Researcher: How can a small helical binder cover greasy side chains on a target while accommodating the charged ones around them? The target is a DUF1857 domain-containing protein from Streptomyces.

Target sequence: MAIIISHSALINDSTTDDQDGISYDALWETLIRKAEYPVDYVAQISECRIVERYPDGFLREAVFFGKDIVRERVTPRRDQWRIDFEVMDDPRFTAVINELDQDPEGRFRYTVSVVLSERSAKRITEVEGLLAETDAGVLETARQTAETLRKVTLDTAAA

Starting minibinder: DERRRSIERLLDEMERELRRIEREFDEGEEGISIEELEDMLYDIGVELLLLFFAFIRVQQSGDEELIELVERIRRQAARLVRRIRRRIRRER

A model of the two together, with the target as the first chain:
Amino acid sequence: MAIIISHSALINDSTTDDQDGISYDALWETLIRKAEYPVDYVAQISECRIVERYPDGFLREAVFFGKDIVRERVTPRRDQWRIDFEVMDDPRFTAVINELDQDPEGRFRYTVSVVLSERSAKRITEVEGLLAETDAGVLETARQTAETLRKVTLDTAAA
Amino acid sequence: DERRRSIERLLDEMERELRRIEREFDEGEEGISIEELEDMLYDIGVELLLLFFAFIRVQQSGDEELIELVERIRRQAARLVRRIRRRIRRER
Repeated sequence: MAIIISHSALINDSTTDDQDGISYDALWETLIRKAEYPVDYVAQISECRIVERYPDGFLREAVFFGKDIVRERVTPRRDQWRIDFEVMDDPRFTAVINELDQDPEGRFRYTVSVVLSERSAKRITEVEGLLAETDAGVLETARQTAETLRKVTLDTAAA
Repeated sequence: DERRRSIERLLDEMERELRRIEREFDEGEEGISIEELEDMLYDIGVELLLLFFAFIRVQQSGDEELIELVERIRRQAARLVRRIRRRIRRER
């Protein structure tokens, strides 16, 4: 059984005047930096190194929770404003997808999608309330990331 | 409140799962295959993922008691992972 948990969060609250530093290109730059140097953006990642670079992306090793090494093949797709993280030989999830788009009012939106492994999907359905808490956690991750994208992108533009 | 009690029950369940894995590891001694040891590492990894996503809001809340409980479970998992990895190295 496959479970995908996906949540979106607005990066800005308006398409107007106070958003001069917010554009697809600027947000993309920030999202790419986050993918390459996640320690500066994600509190749960304590170390990260790029193991190998390819023409279309790179392989990274990130340390979660101080002890847990996660290897990810990262493939940025600028023509789709999307970054695919293929998680290598990991019991928790098989993929993470980061996306940028706009809502009908033109506000920028960040979406994270987490593709759970079969083992995680089985475990999450066995314990009452665990799916709901996990879903809420992914939503909060989307909100935190959207806020970070906004702040860092605006700070970079002001520099 | 009801949310806090629910979170505590989930953390207890996760801790019980880690203890179950630890007992299986300890009781198996020399009879555990490398494949079985790697399966244990995968199961621990699933608990750590669920711990991360399910309780990210606890970390944000400033509820120091729940934060410490999460950290204790994470430390327990980390110690067990190290023990299992040492055993895998010895079996090679």

Modeller: All structures and binding effects here are computed, and none is measured. The binder's second helix lies against target F93, I124, L130 and V138, with target R119, R123, E133 and E140 nearby. Substitutions always refer to the binder, and each step is compared with the baseline, the best design so far.

Researcher: What does R3K+L10F+E17R do in the first helix?

Modeller: It is predicted to weaken binding. Position 3 loses its salt bridge to target E133, and position 10 loses target G129. Where E17 packed against target R123, arginine now puts like charges together. Any of these could contribute.

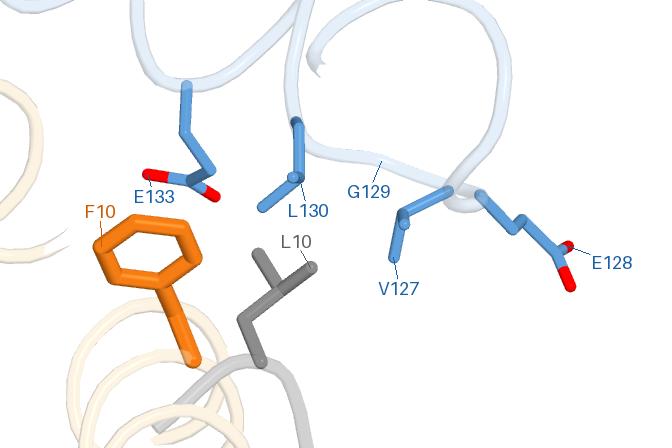
L10F near target G129, L130 and E133, with the old side chain gray, the new one orange and target residues blue. Throughout, dashed lines are the polar contacts of just the one model drawn; only those that persist from model to model count as bonds in the text.

Researcher: And F53W+R74F?

Modeller: Predicted affinity is about unchanged. In the second helix, tryptophan keeps target V114, T134 and V138 and adds G137 and T141. In the third, F74 extends from target F65 to K67 and D68. Touching more surface brings no evident gain, so neither is kept.

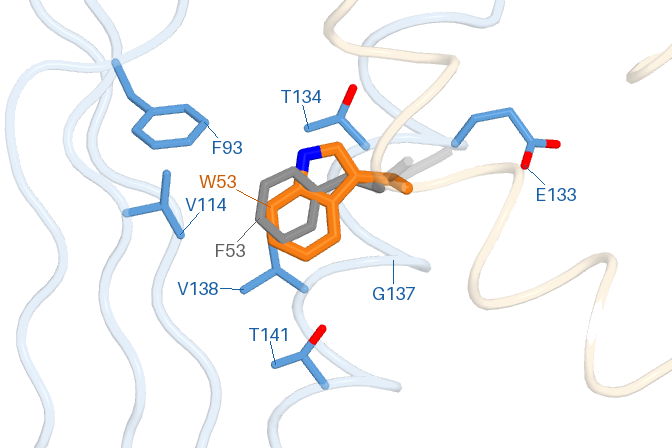
F53W beside target V114, T134, G137, V138 and T141.

Researcher: What about Y42V+L50E+R57W, all in the second helix?

Modeller: Predicted binding is far weaker, with no reliable placement of the binder. Y42 had rested on target P91 and R119, and R57 on target A136 and E140. L50 had met target R123, I124 and L130; burying a carboxylate in that largely greasy spot is a plausible cost, though not an isolated one.

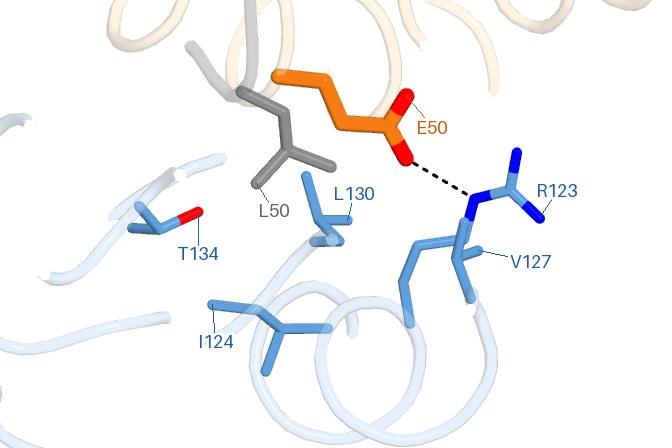
L50E with target R123, I124 and L130.

Researcher: How does F52I+F53R+I56N fare?

Modeller: Predicted affinity falls sharply, and the complex has no trustworthy arrangement. The original residues covered target Q44 and F65 from position 52, V114, T134 and V138 from 53, and G137 and E140 from 56. Replacing so much nonpolar packing with charged and polar groups probably hurts.

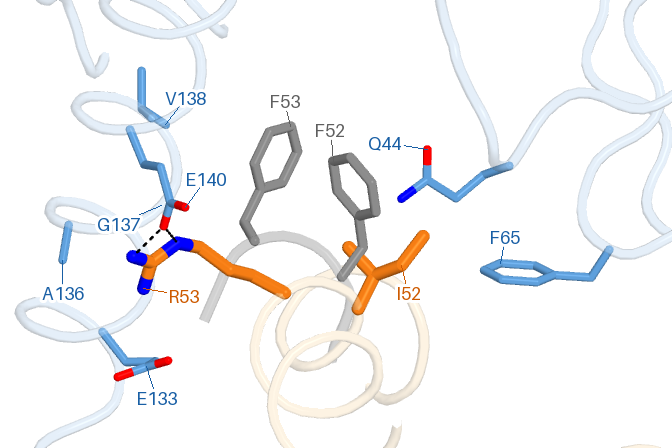
F53R and F52I near target Q44, F65 and V138.

Researcher: What happens with E13I+R74K?

Modeller: The pair is predicted to be neutral. Isoleucine keeps target V127 but gives up the salt bridge to target R123, while lysine touches target F65 as arginine did. That bridge appears dispensable here, and the baseline stays.

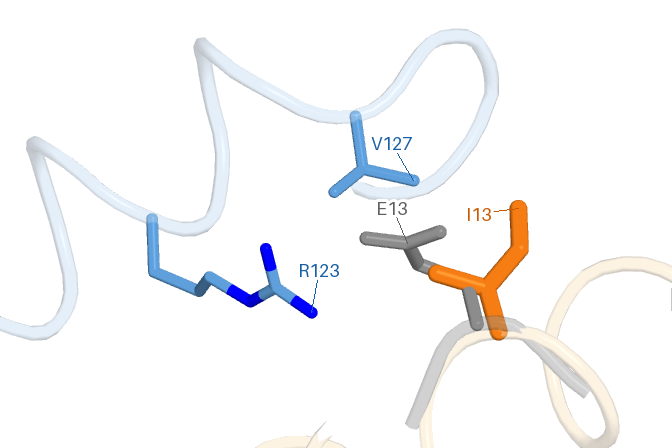
E13I beside target R123 and V127.

Researcher: And A78E alone?

Modeller: Predicted binding hardly moves, so it is not kept. Alanine in the third helix packed against target K67. Glutamate could pair with that lysine, but only grazes it and target F65.

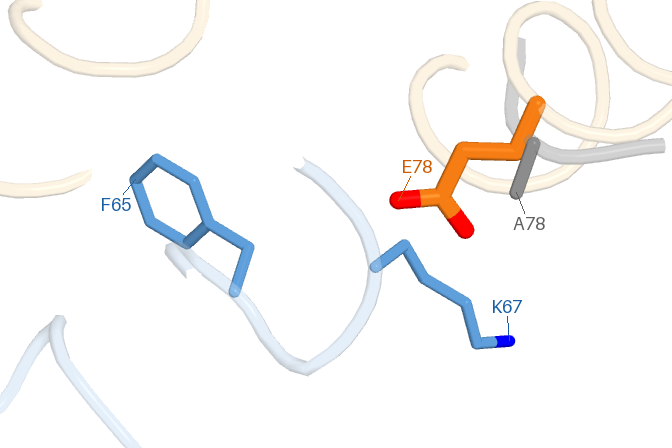
A78E near target F65 and K67.

Researcher: What comes of L50F+I56V?

Modeller: This design is predicted to bind far more tightly and becomes the baseline. F50 keeps target R123, I124 and L130 and adds S120 and T134, suggesting that the ring fills this hollow better. The smaller V56 keeps target E140 but leaves G137, which binder F53 and R57 now reach. The substitutions share the credit.

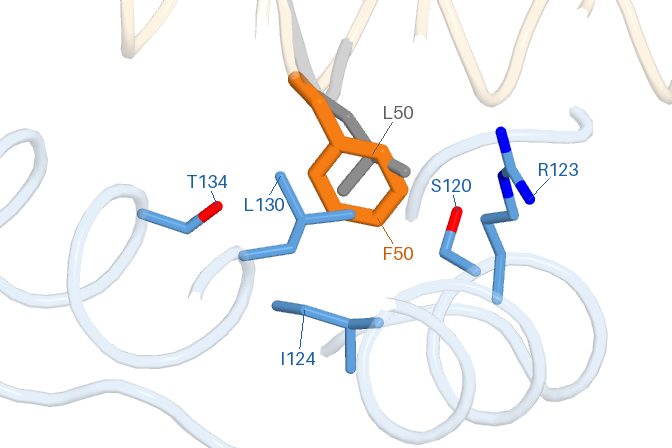
L50F among target S120, R123, I124, L130 and T134.

Researcher: From there, E47L+V56L?

Modeller: Predicted affinity drops steeply, and no dependable complex emerges. Leucine cannot form E47's salt bridge with target R123, and at 56 it may fit less well than valine beside target E140. The two effects cannot be separated.

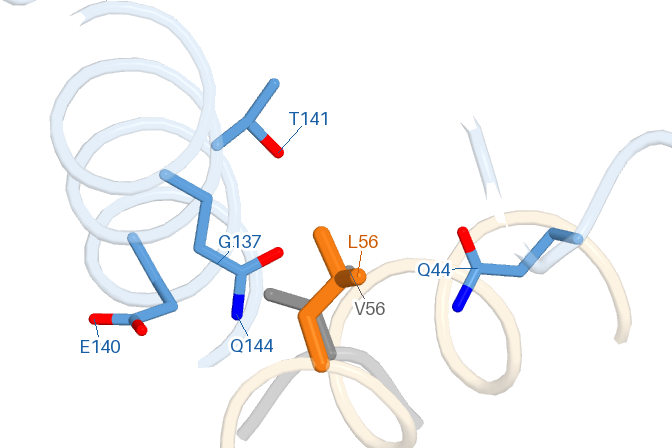
V56L near target G137, E140 and Q144.

Researcher: What about F50Q+R74H?

Modeller: It is predicted to be strongly deleterious. Glutamine keeps target L130 and hydrogen-bonds to T134, but loses target S120, R123 and I124. H74 retains target F65 and gains a hydrogen bond to D68. Since position 74 tolerated earlier changes, the lost ring is the likelier cause.

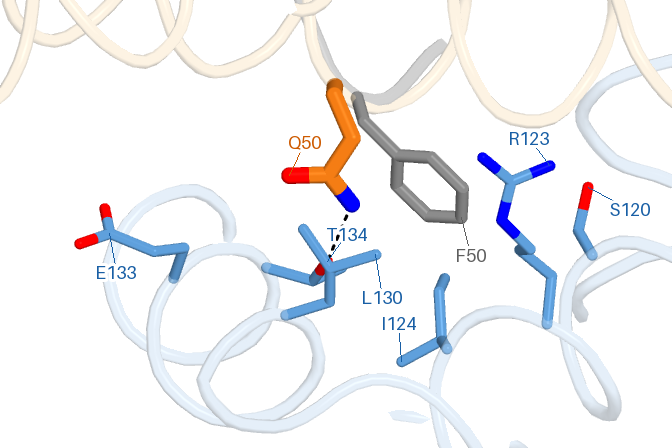
F50Q among target S120, R123, I124, L130 and T134.

Researcher: And R3N+R57K?

Modeller: Predicted binding is weaker. R3 only brushed target E133 in this baseline, and asparagine has no lasting contact. Lysine preserves R57's salt bridge to target E133 and its packing on A136 and G137. The contacts do little to explain the decline.

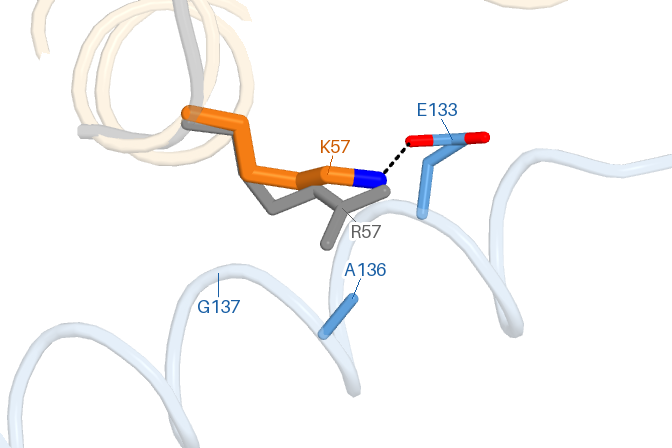
R57K beside target E133, A136 and G137.

Researcher: What does F50N+R57F do?

Modeller: It is predicted to weaken binding greatly. Asparagine retains only target L130 from the hollow that phenylalanine filled, while F57 lets go of target E133, A136 and G137. Again a polar residue at 50 accompanies a large decline, although position 57 may contribute.

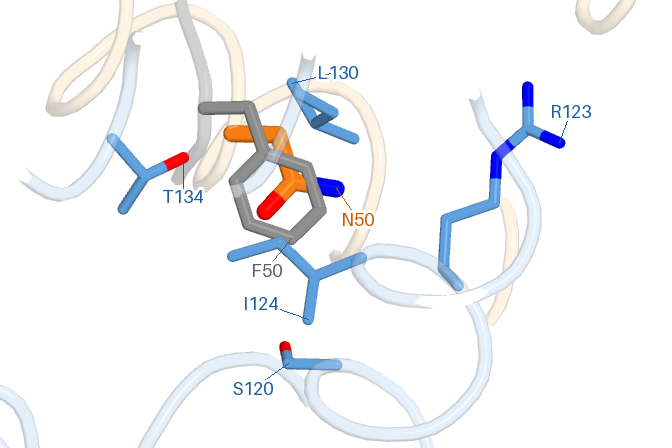
F50N with target S120, R123, I124, L130 and T134.

Researcher: How about F52M+R57K?

Modeller: Predicted affinity falls. Methionine keeps target Q44 and F64 and trades target V42 for F65, while lysine again reproduces arginine's contacts. Both steps containing R57K decline, which casts suspicion on it, but it never appears alone.

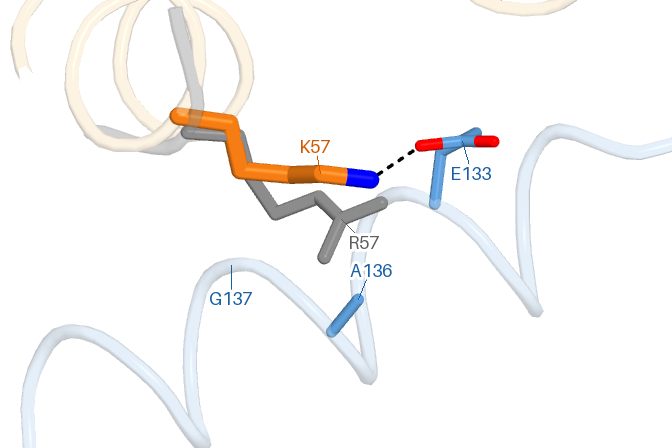
R57K near target E133, A136 and G137.

Researcher: And L37A?

Modeller: It is predicted to be neutral and is not kept. Neither side chain at this second-helix position holds a contact with the target, so trimming it presumably costs the interface nothing.

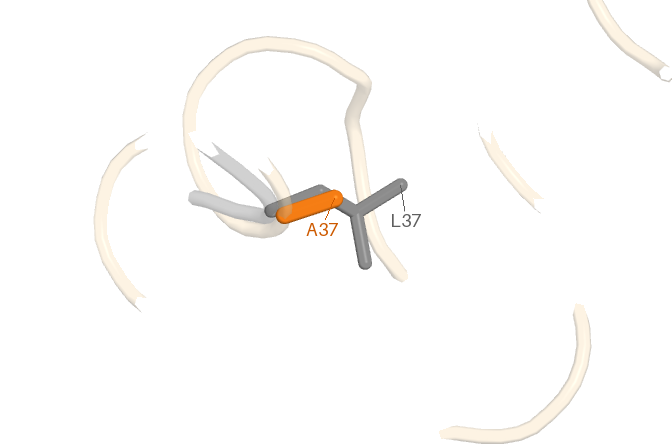
L37A, with no target residue close enough to be drawn.

Researcher: What does Y42N change?

Modeller: It is predicted to strengthen binding and joins the baseline. Asparagine touches target P91 and R119 just as tyrosine did, and binder E17 gains a salt bridge to target R123. A smaller polar residue may let the helices settle differently, though the local contacts show no clear cause.

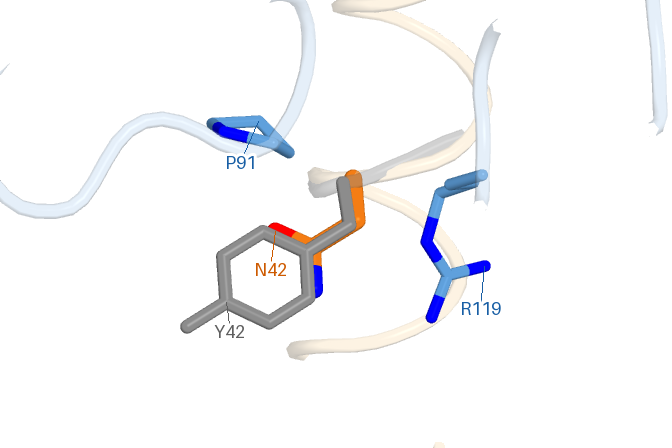
Y42N beside target P91 and R119.

Researcher: What about L10W+E47N+F52Y?

Modeller: The design is predicted to bind far more weakly. Tryptophan loses target G129, as phenylalanine did there. N47 reduces the salt bridge with target R123 to a hydrogen bond, and binder E13 loses its bridge too. Y52 keeps the same neighbours. Poorer charge pairing and extra bulk at 10 are both plausible causes.

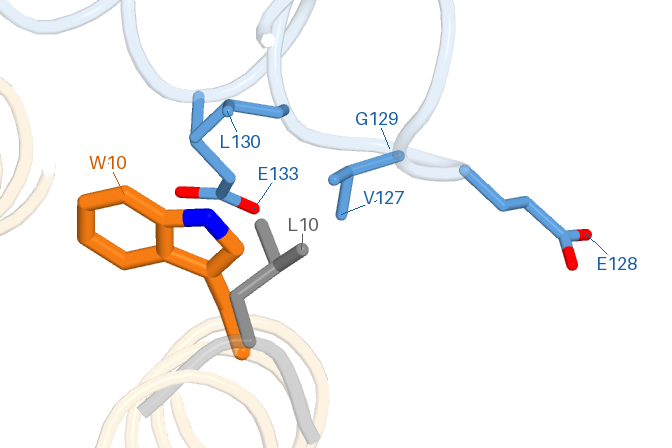
L10W near target G129, L130 and E133.

Researcher: And L49F+R57V+A77G?

Modeller: Predicted affinity rises, and all three are carried forward. F49 keeps target R92 and F93 and reaches L116, which binder F50 now also touches. V57 retains only target A136, surrendering the bridge to E133, while binder R3 regains one there. Position 77 makes no steady contact either way. Better aromatic packing is a reasonable explanation, but it is not isolated.

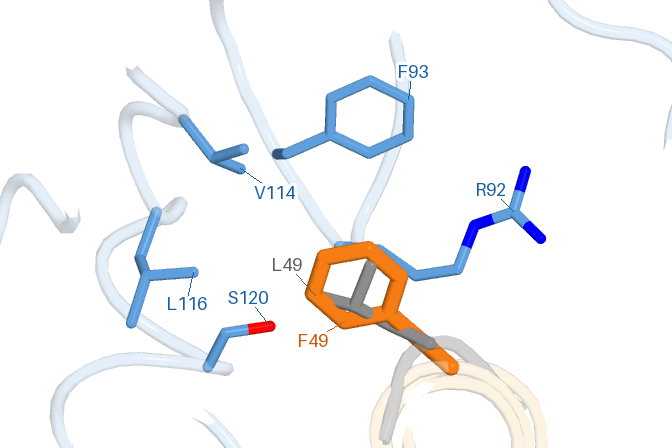
L49F beside target R92, F93 and L116.

Researcher: Which design is best overall?

Modeller: The one carrying Y42N+L49F+L50F+I56V+R57V+A77G. It is predicted to bind far more tightly than the start, with a confidently modelled interface.

Final sequence: DERRRSIERLLDEMERELRRIEREFDEGEEGISIEELEDMLNDIGVELFFLFFAFVVVQQSGDEELIELVERIRRQGARLVRRIRRRIRRER

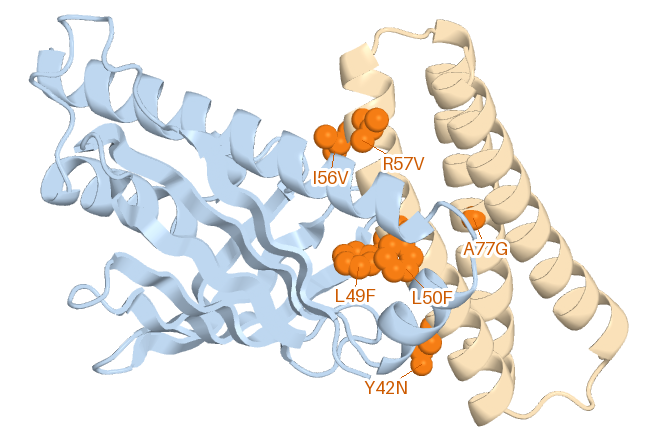
The final complex, with the target pale blue, the binder pale orange and side chains that differ from the start as orange spheres.

Researcher: What does this target want from a binder?

Modeller: The predictions favor an aromatic core on the binder's second helix: F49 against target F93 and L116, F50 between target I124, L130 and T134, and F53 over target G137 and V138. Beside it, they favor F52 near target F65, compact valines at 56 and 57, asparagine over tyrosine at 42, and leucine at 10 against target L130. Around the rim, the best design pairs binder D39 and D43 with target R119, E47 with target R123, and R3 with target E133.

They disfavor polar or charged residues at 50, arginine at 53, loss of the acid at 47, a positive charge facing target R123, large rings at 10 and lysine at 57. Those warnings all come from combined substitutions, so each is an inference.